The target is an Rha family transcriptional regulator from Enterobacterales.

Target sequence: MTMQSNNIDLMNDKLVDMVFITEFTGLSDKWFYKLISEGKFPKPIKLGRSSRWKESELKEWLYERIEQSRL

Starting nanobody, numbered sequentially along its chain: QVQLVESGGGLVQAGGSLRLSCAASGSLFSILLMGWYRQAPGKERELVAAILRKKDFIYYADSVKGRFTISRDNAKNTVYLQMNSLKPEDTAVYYCAALTTRPEDDYWGQGTQVTVSS

The two are predicted to dock like this:
């Protein structure tokens, strides 16, 4: 099972940048940088000055956000 | 800043269908997702379905999968909930929500009653 492409693909899913996140969500980058500074958004993978996130982390964050709305 | 106007609730017999609408107006720049939540008397408000404002990322509660469909019309800033194969357990006040990045800043509609008789 560990050699199965499905598990490896999920663990190595696409890396996205802030441009992708803003286009995907429709929100400007300042919302996300503020959340990062507060520890309320996944920390970026830093490659020098470049920031990346796993696409799966973005989707998990969205799921958690939906579950937090219990007003 | 954001106003949500719900419509489409009512009384329907089990097995029937209803379509809810939620029109959003105001400054939508902070809105991440639109969704539907419901609350039956004496119960906590629960998620029904949610959709990203800009993309077709959709989530359904397990209890409604295969029966309910969320959709949106971006030109009208309106989300819909098509509810098919309704059961008495679906009886609740249904609330439209406009979700921001922070739960304390979410916007909620007034609620629309859905009653499913056996």
């Amino acid at each position: 099972m560990t050699m199965q492409s499905n598990n490896i693909d999920l663990m190595n899913d696409k890396l996205v940048d802030m441009v992708f996140i803003t286009e995907f969500t429709g929100l400007s980058d300042k919302w996300f940088y503020k959340l990062i500074s507060e520890g309320k958004f996944p920390k970026p993978i830093k490659l020098g000055r470049s920031s990346r996130w796993k696409e799966s982390e973005l989707k998990e964050w969205l799921y958690e956000r939906i579950e937090q709305s219990r007003l | 800043q954001v106003q949500l106007v719900e419509s489409g609730g009512g009384l329907v017999q089990a097995g029937g269908s209803l379509r809810l609408s939620c029109a959003a107006s105001g400054s939508l720049f902070s809105i991440l997702l639109m969704g539907w939540y419901r609350q039956a008397p004496g119960k906590e408000r629960e998620l029904v379905a949610a959709i990203l404002r800009k993309k077709d990322f959709i989530y359904y509660a397990d209890s409604v999968k295969g029966r309910f469909t969320i959709s949106r019309d971006n030109a009208k800033n309106t989300v819909y909930l098509q509810m098919n194969s309704l059961k008495p357990e679906d009886t609740a006040v249904y609330y439209c929500a406009a979700l921001t990045t922070r739960p304390e800043d979410d916007y909620w509609g007034q609620g629309t009653q859905v009653t499913v008789s056996s």

Every statement about binding here is a prediction from a modelled interface, with structures and outcomes alike computed rather than measured.

What happens when the binder takes the swaps L33P, L52Q and L99S? The modelled interaction gets much weaker, so the starting design remains the baseline, the best design so far. In it, binder L33 and L99 rest against target I66, while binder L52 covers target F24 and L62. The variant cannot be placed reliably, but stripping leucines from this hydrophobic surface is a plausible cause.

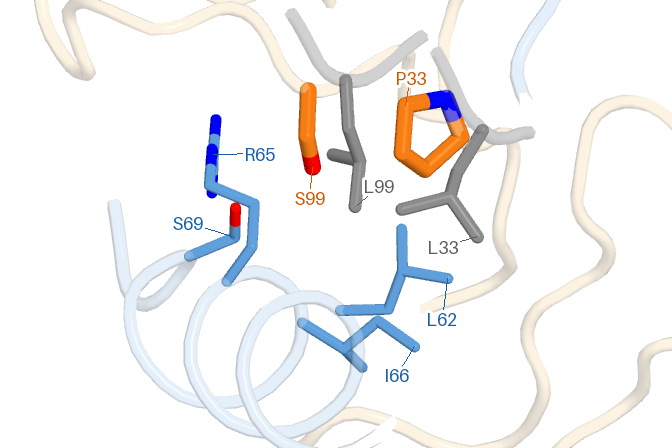
L99S and L33P are overlaid on the earlier pose near target L62, R65, I66 and S69, with old side chains gray, new ones orange and target residues blue. Throughout, dashed lines are the polar contacts of just the one model drawn; the discussion ignores those that don't recur across predictions.

How does the binder fare with S30N, K54V and F57Y? This step is computed to be favorable and becomes the baseline. Each position keeps its target partners: W31 for position 30 in CDR1, T25 and G26 for position 54 in CDR2, and F24, K59 and L62 for position 57. The contacts therefore do not explain the gain, though a compact valine may suit its uncharged neighbors better than a flexible lysine.

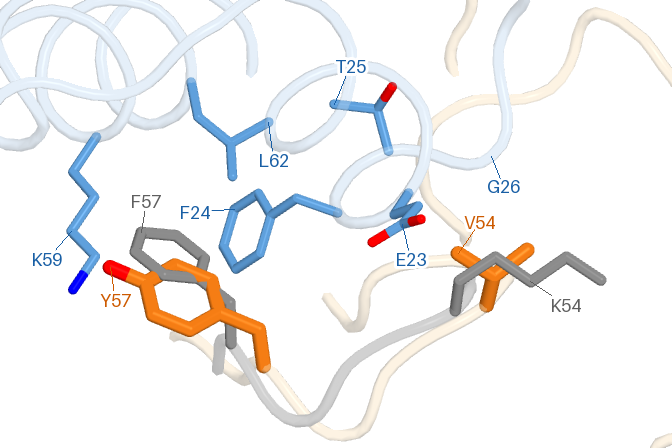
F57Y and K54V are shown with target F24, T25, G26, K59 and L62.

What do L33Y, L52P and V54I do to that design? They are expected to reduce affinity sharply and are dropped. In the baseline, binder L33 touches target L62 and I66, L52 meets target F24 and L62, and V54 lies against target T25 and G26. No dependable arrangement emerges for the variant. Proline, which restricts the backbone, may distort CDR2, but the larger side chains at 33 and 54 could also contribute.

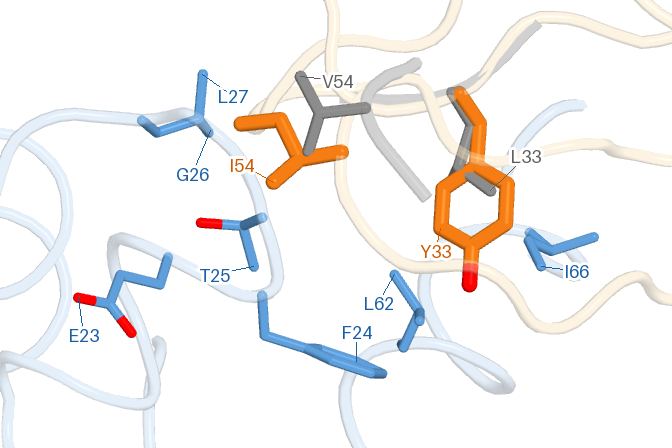
V54I and L33Y are overlaid on the earlier pose beside target T25, G26, L62 and I66.

And if the swaps are A50V, T101A and R102Y? The modelled interaction gets stronger, and all three are carried forward. In CDR3, R102 forms a salt bridge with target E38 but sits near the positive target residues K34 and K40. Tyrosine hydrogen bonds to E38, keeps the backbone bond to target R65, and lays its ring against target W31, K34, L35 and E38. Broader packing without charge repulsion probably helps, although the step does not isolate it. Meanwhile, binder V50 still touches target I66, and A101 gives up the threonine's close fit with target L35 and W61.

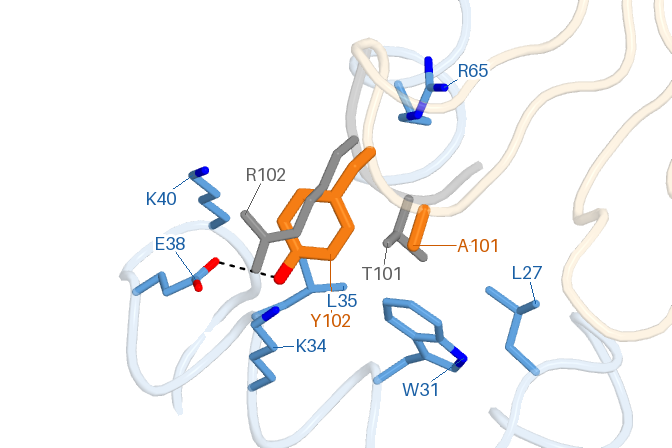
R102Y and T101A appear among target W31, K34, L35, E38, K40 and R65.

Where do F29S, V54E and Y102R lead? The combination is computed to be unfavorable, and the baseline stands. Arginine regains the salt bridge with target E38, but also the like charges of target K34 and K40, and it loses contact with target L35. Binder E54 keeps target G26 while letting go of T25. Position 29 only grazes the target either way, making the other swaps likelier causes.

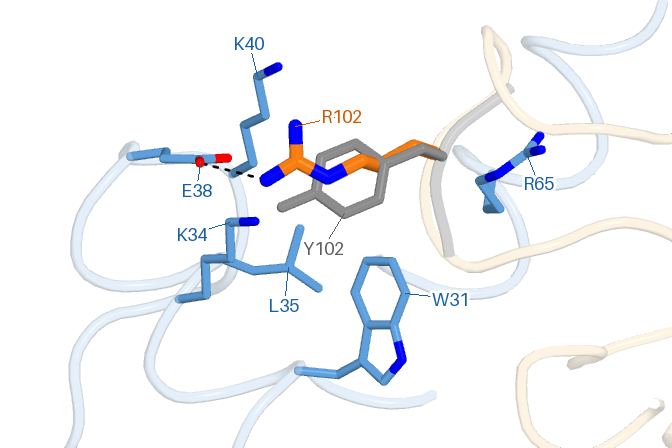
Y102R is drawn with target W31, K34, L35, E38 and K40.

What comes of R53Y, Y57V and L99F? Predicted affinity falls steeply, and none is kept. In the baseline, binder R53 hydrogen bonds to the backbone of target G26, Y57 spans target F24, K59 and L62, and L99 touches target S69. Valine may be too short to replace the ring at 57, but the variant's placement is too uncertain to tell.

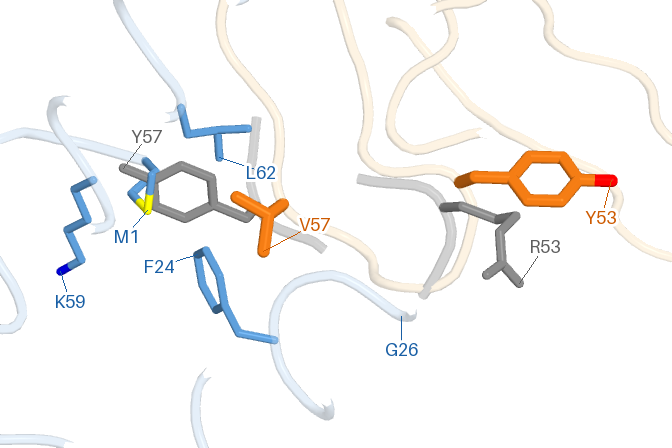
Y57V and R53Y are shown near target F24, G26, K59 and L62.

How about L32F, L99V and Y102I? This step is computed to be strongly unfavorable and is discarded. Binder L32 nestles among target T25, L27, W61 and L62, where phenylalanine may not fit. Isoleucine at 102 cannot supply tyrosine's hydrogen bond to target E38, and valine shortens the side chain facing target S69. These remain inferences, since the variant has no trustworthy bound structure.

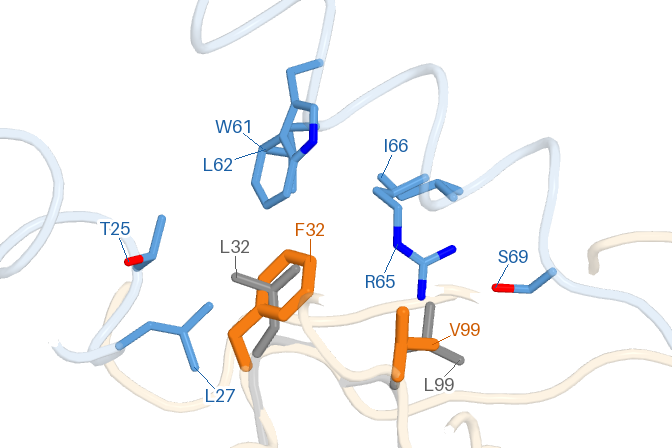
L32F and L99V appear with target T25, L27, W61, L62 and S69.

What follows from I31S, Y59R and Y102K? The modelled interaction becomes far weaker, leaving the baseline unchanged. Binder K102 pairs with target E38, but brings positive charge near target K34 and K40 and loses the contact with target W31. Binder R59 still touches target Y63 and I66, perhaps less snugly than a ring does. Position 31 stays at the margin.

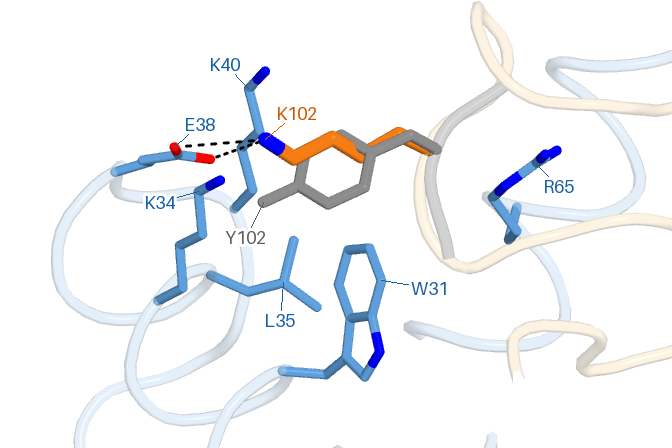
Y102K is shown among target W31, K34, L35, E38 and K40.

How does CDR3 respond to T100I, Y102H and P103V? A large reduction in affinity is expected, so the swaps are set aside. Histidine preserves much of tyrosine's role, touching target W31, K34 and L35 and hydrogen bonding to E38, but its backbone bond to target R65 is gone. Binder I100 and V103 keep their predecessors' contacts. A shift in loop shape may matter here, even though most partners stay the same.

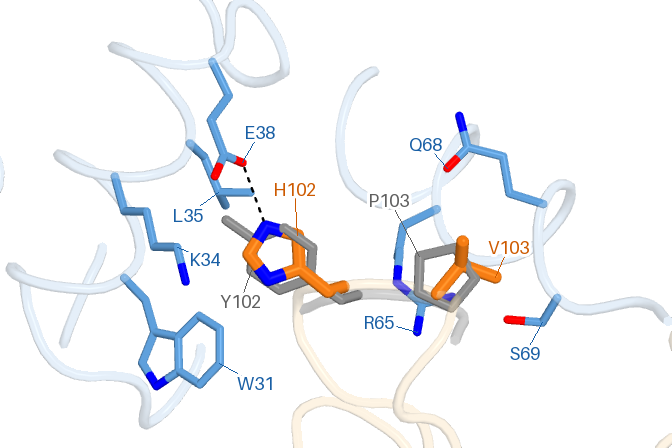
Y102H and P103V are drawn with target W31, K34, L35, E38, R65 and Q68.

What is the effect of L32P, Y59F and P103L? Together they are computed to be highly unfavorable, and the baseline holds. Binder P32 still reaches target T25 and L27, but no longer W61 or L62. F59 retains target Y63 and I66, and L103 adds target S69, yet binder Y102 loses its backbone bond to target R65. Poorer hydrophobic filling by CDR1 and a less settled CDR3 could both contribute.

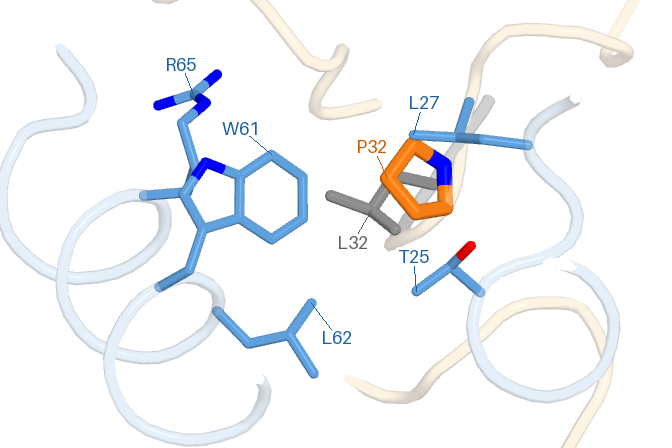
L32P appears beside target T25, L27, W61 and L62.

What if the binder receives F29S, L33F and K55R? These swaps are expected to enhance affinity, and they join the baseline. Binder R55 keeps lysine's contact with target F24 and adds hydrogen bonds to the backbone of target E23 and F24. F33 meets target L62 and I66 as leucine does, possibly filling the space more fully, while binder L52 loses touch with L62. S29 remains peripheral. Having appeared in both a loss and a gain, it shows why a swap cannot be judged from its group alone.

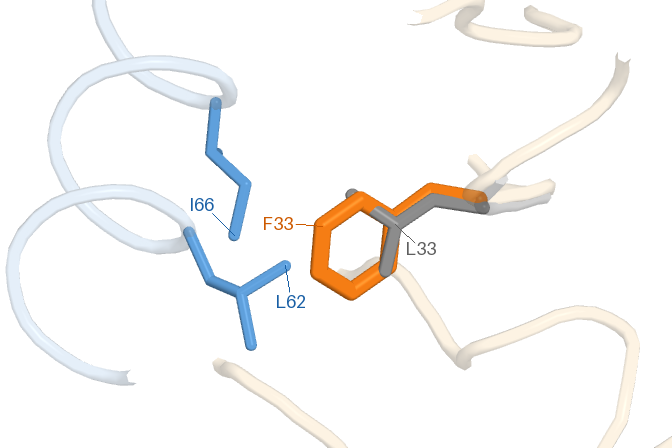
L33F is shown against target L62 and I66.

What do L52M, R55W and Y59W bring to CDR2? The modelled interaction weakens greatly, and they are not retained. Binder M52 extends beyond target F24 to T25 and L62, but W55 lacks arginine's bonds to the target backbone. W59 gives up target Y63 and the hydrogen bond that Y59 now makes to the backbone of target K59, lying against target I66 and R70. The added bulk apparently does not repay the lost polar contacts.

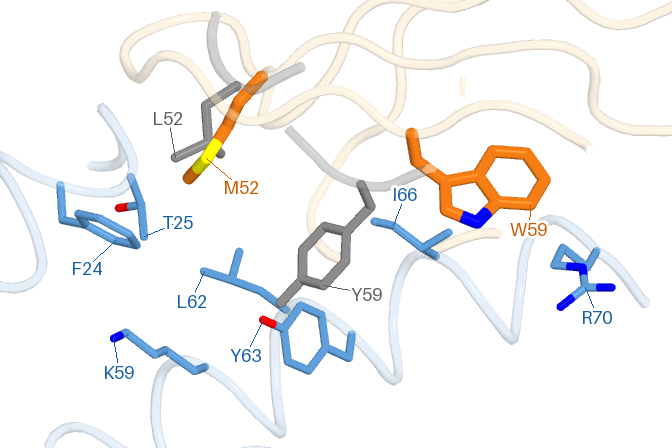
Y59W and L52M are drawn with target F24, T25, K59, L62, Y63, I66 and R70.

How do L52I, R53Y and T100Y compare with the baseline? They are computed to be unfavorable and are left behind. Binder Y53 has no lasting partner, whereas arginine bonds to the backbone of target G26, and neighboring V54 slips off target T25. Those losses may outweigh the gains, which include I52 reaching target L62 and a salt bridge from binder E44 to target R70. Position 100 keeps its backbone bond to target R65.

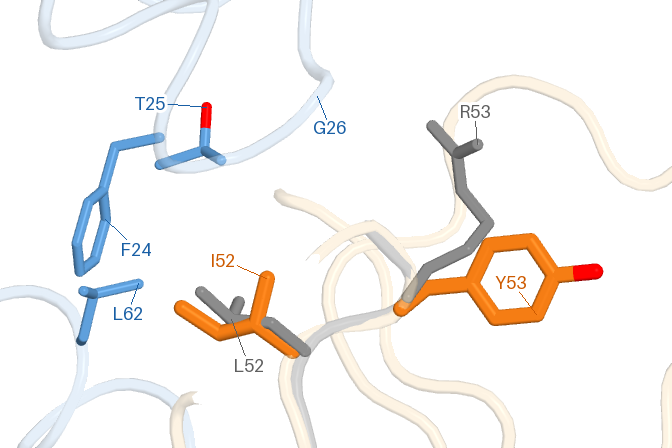
L52I and R53Y appear near target F24, T25, G26 and L62.

What results from Y57W, Y59D and Y102P? Affinity is expected to drop substantially, so the baseline stays. Binder P102 touches only target R65, abandoning target W31, K34, L35 and E38 as well as the backbone bond. Next door, P103 loses target R65 and Q68, suggesting a rearranged loop. W57 trades target K59 for Y63 and I66, while D59 puts a charge against that same largely nonpolar pair.

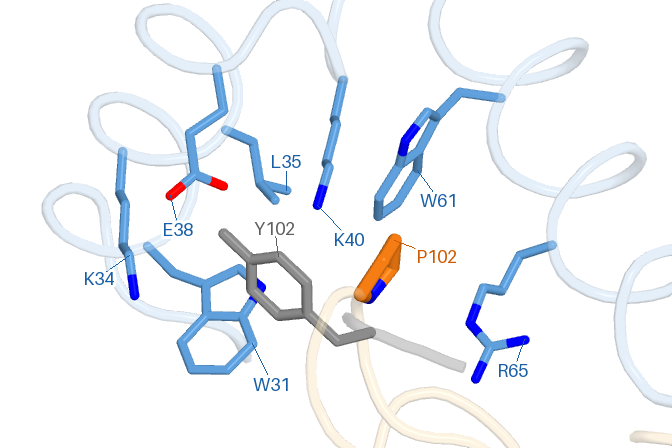
Y102P is shown with target W31, K34, L35, E38 and R65.

And what of N30G, R55H and P103I? The modelled interaction gets weaker, and the step is not adopted. Glycine removes the side chain that hydrogen bonds to target W31. Binder H55 touches target F24 without arginine's hydrogen bonds. I103 keeps target Q68 but loses R65, and binder Y102 again loses its backbone bond to R65. Any of these could account for the decline.

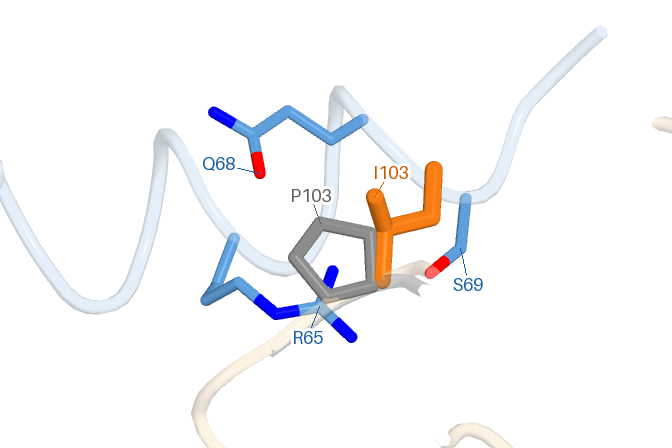
P103I is drawn beside target R65, Q68 and S69.

Where do I31G, L32M and Y102E take the design? The result is computed to be very unfavorable and is rejected. Its binding arrangement is unresolved, so only the baseline offers clues. Glutamate would replace the binder's ring with a negative charge near target E38, and methionine would alter the fit against target W61 and L62. Binder I31 only skims target L27, though glycine could loosen CDR1.

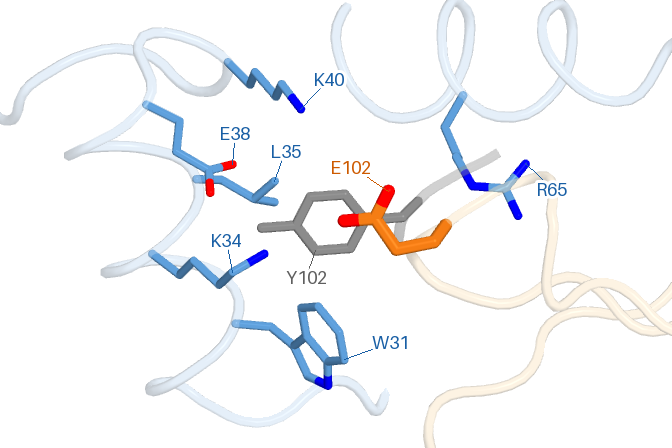
Y102E appears among target W31, K34, L35, E38 and K40.

What happens with I31Y, Y59W and P103L? They are expected to reduce affinity greatly, and the baseline is retained. Binder Y31 remains at the edge. W59 keeps target Y63 and I66 but lacks the bond to the backbone of target K59, while L103 trades target R65 for S69. Binder Y102 loses its backbone bond to R65, as in each earlier replacement of P103, which suggests that this proline holds the loop in position.

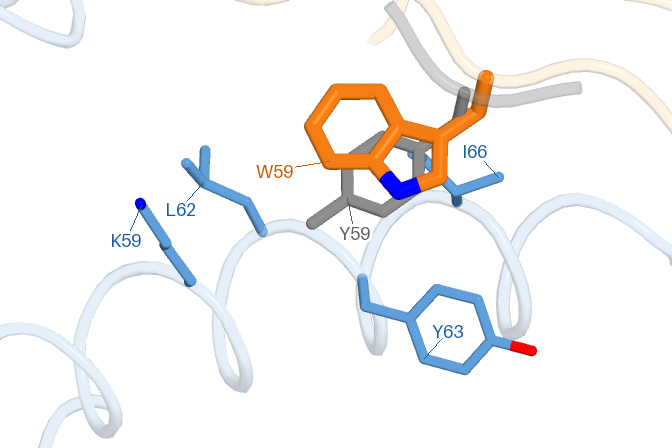
Y59W is shown with target K59, L62, Y63 and I66.

How does the design take R55V, T100Y and D106N? The modelled interaction is much weaker, so none carries forward. Binder D106 has a salt bridge to target R65 and a hydrogen bond to target S69, and neutral asparagine keeps neither. Y100 loses the backbone bond to R65, although the same swap preserved it earlier, so tyrosine alone may not be responsible. V55 still touches target F24, but its side chain cannot donate hydrogen bonds.

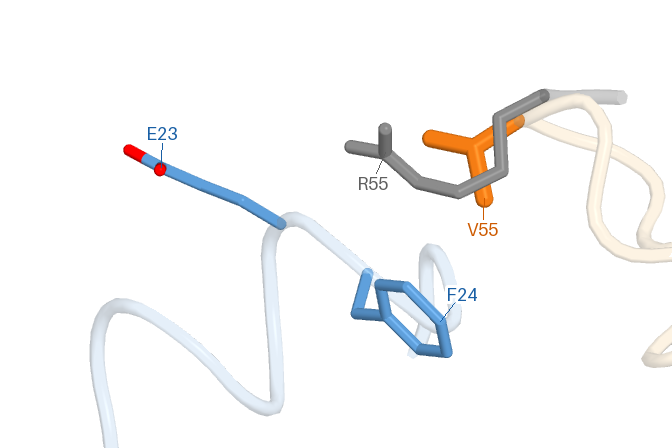
R55V is drawn next to target E23 and F24.

What do V54R, R55S and Y102R produce? This step is computed to be markedly unfavorable, and the baseline remains. Binder R54 keeps target T25 and G26, while S55 bonds to the backbone of target F24 but not E23. R102 once more exchanges tyrosine's broad contact for a salt bridge to target E38, close to target K34 and K40. That pairing seems a poor trade in such positive surroundings.

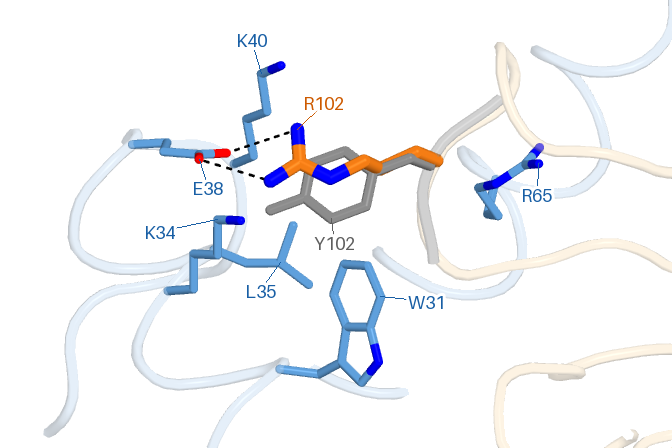
Y102R appears with target W31, K34, L35, E38, K40 and R65.

The best design overall carries F29S, S30N, L33F, A50V, K54V, K55R, F57Y, T101A and R102Y. Its interface is modelled with confidence, and its predicted interaction is far stronger than that of the start.

Final sequence: QVQLVESGGGLVQAGGSLRLSCAASGSLSNILFMGWYRQAPGKERELVAVILRVRDYIYYADSVKGRFTISRDNAKNTVYLQMNSLKPEDTAVYYCAALTAYPEDDYWGQGTQVTVSS

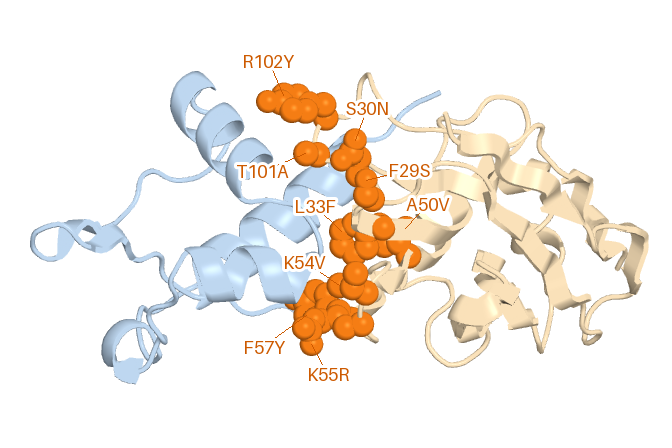
The whole final complex shows the target in pale blue and the binder in pale orange, with side chains that differ from the start as orange spheres.

What, then, does this target want from a binder? Because the swaps come in groups, each preference is an inference. The predictions favor hydrophobic cover for target F24, L27, W61, L62 and I66, supplied by binder L32, F33, V50, L52 and Y57. Around that surface they favor hydrogen bond donors: R53, R55 and Y59 for the target backbone, and N30 for target W31. Framework residues Y37, R45, L47, Y95 and W108 meet the target between I66 and L71, though no step varies them.

In CDR3, the predictions favor tyrosine at 102, whose neutral ring covers target W31, K34 and L35 while its hydroxyl can bond to E38. They also favor keeping target R65 engaged through the binder's backbone at 100 and 102, proline at 103 and aspartate at 106. They argue against charge at 102, tryptophan or charge at 59, replacing P103, and new prolines at 32, 33, 52 or 102.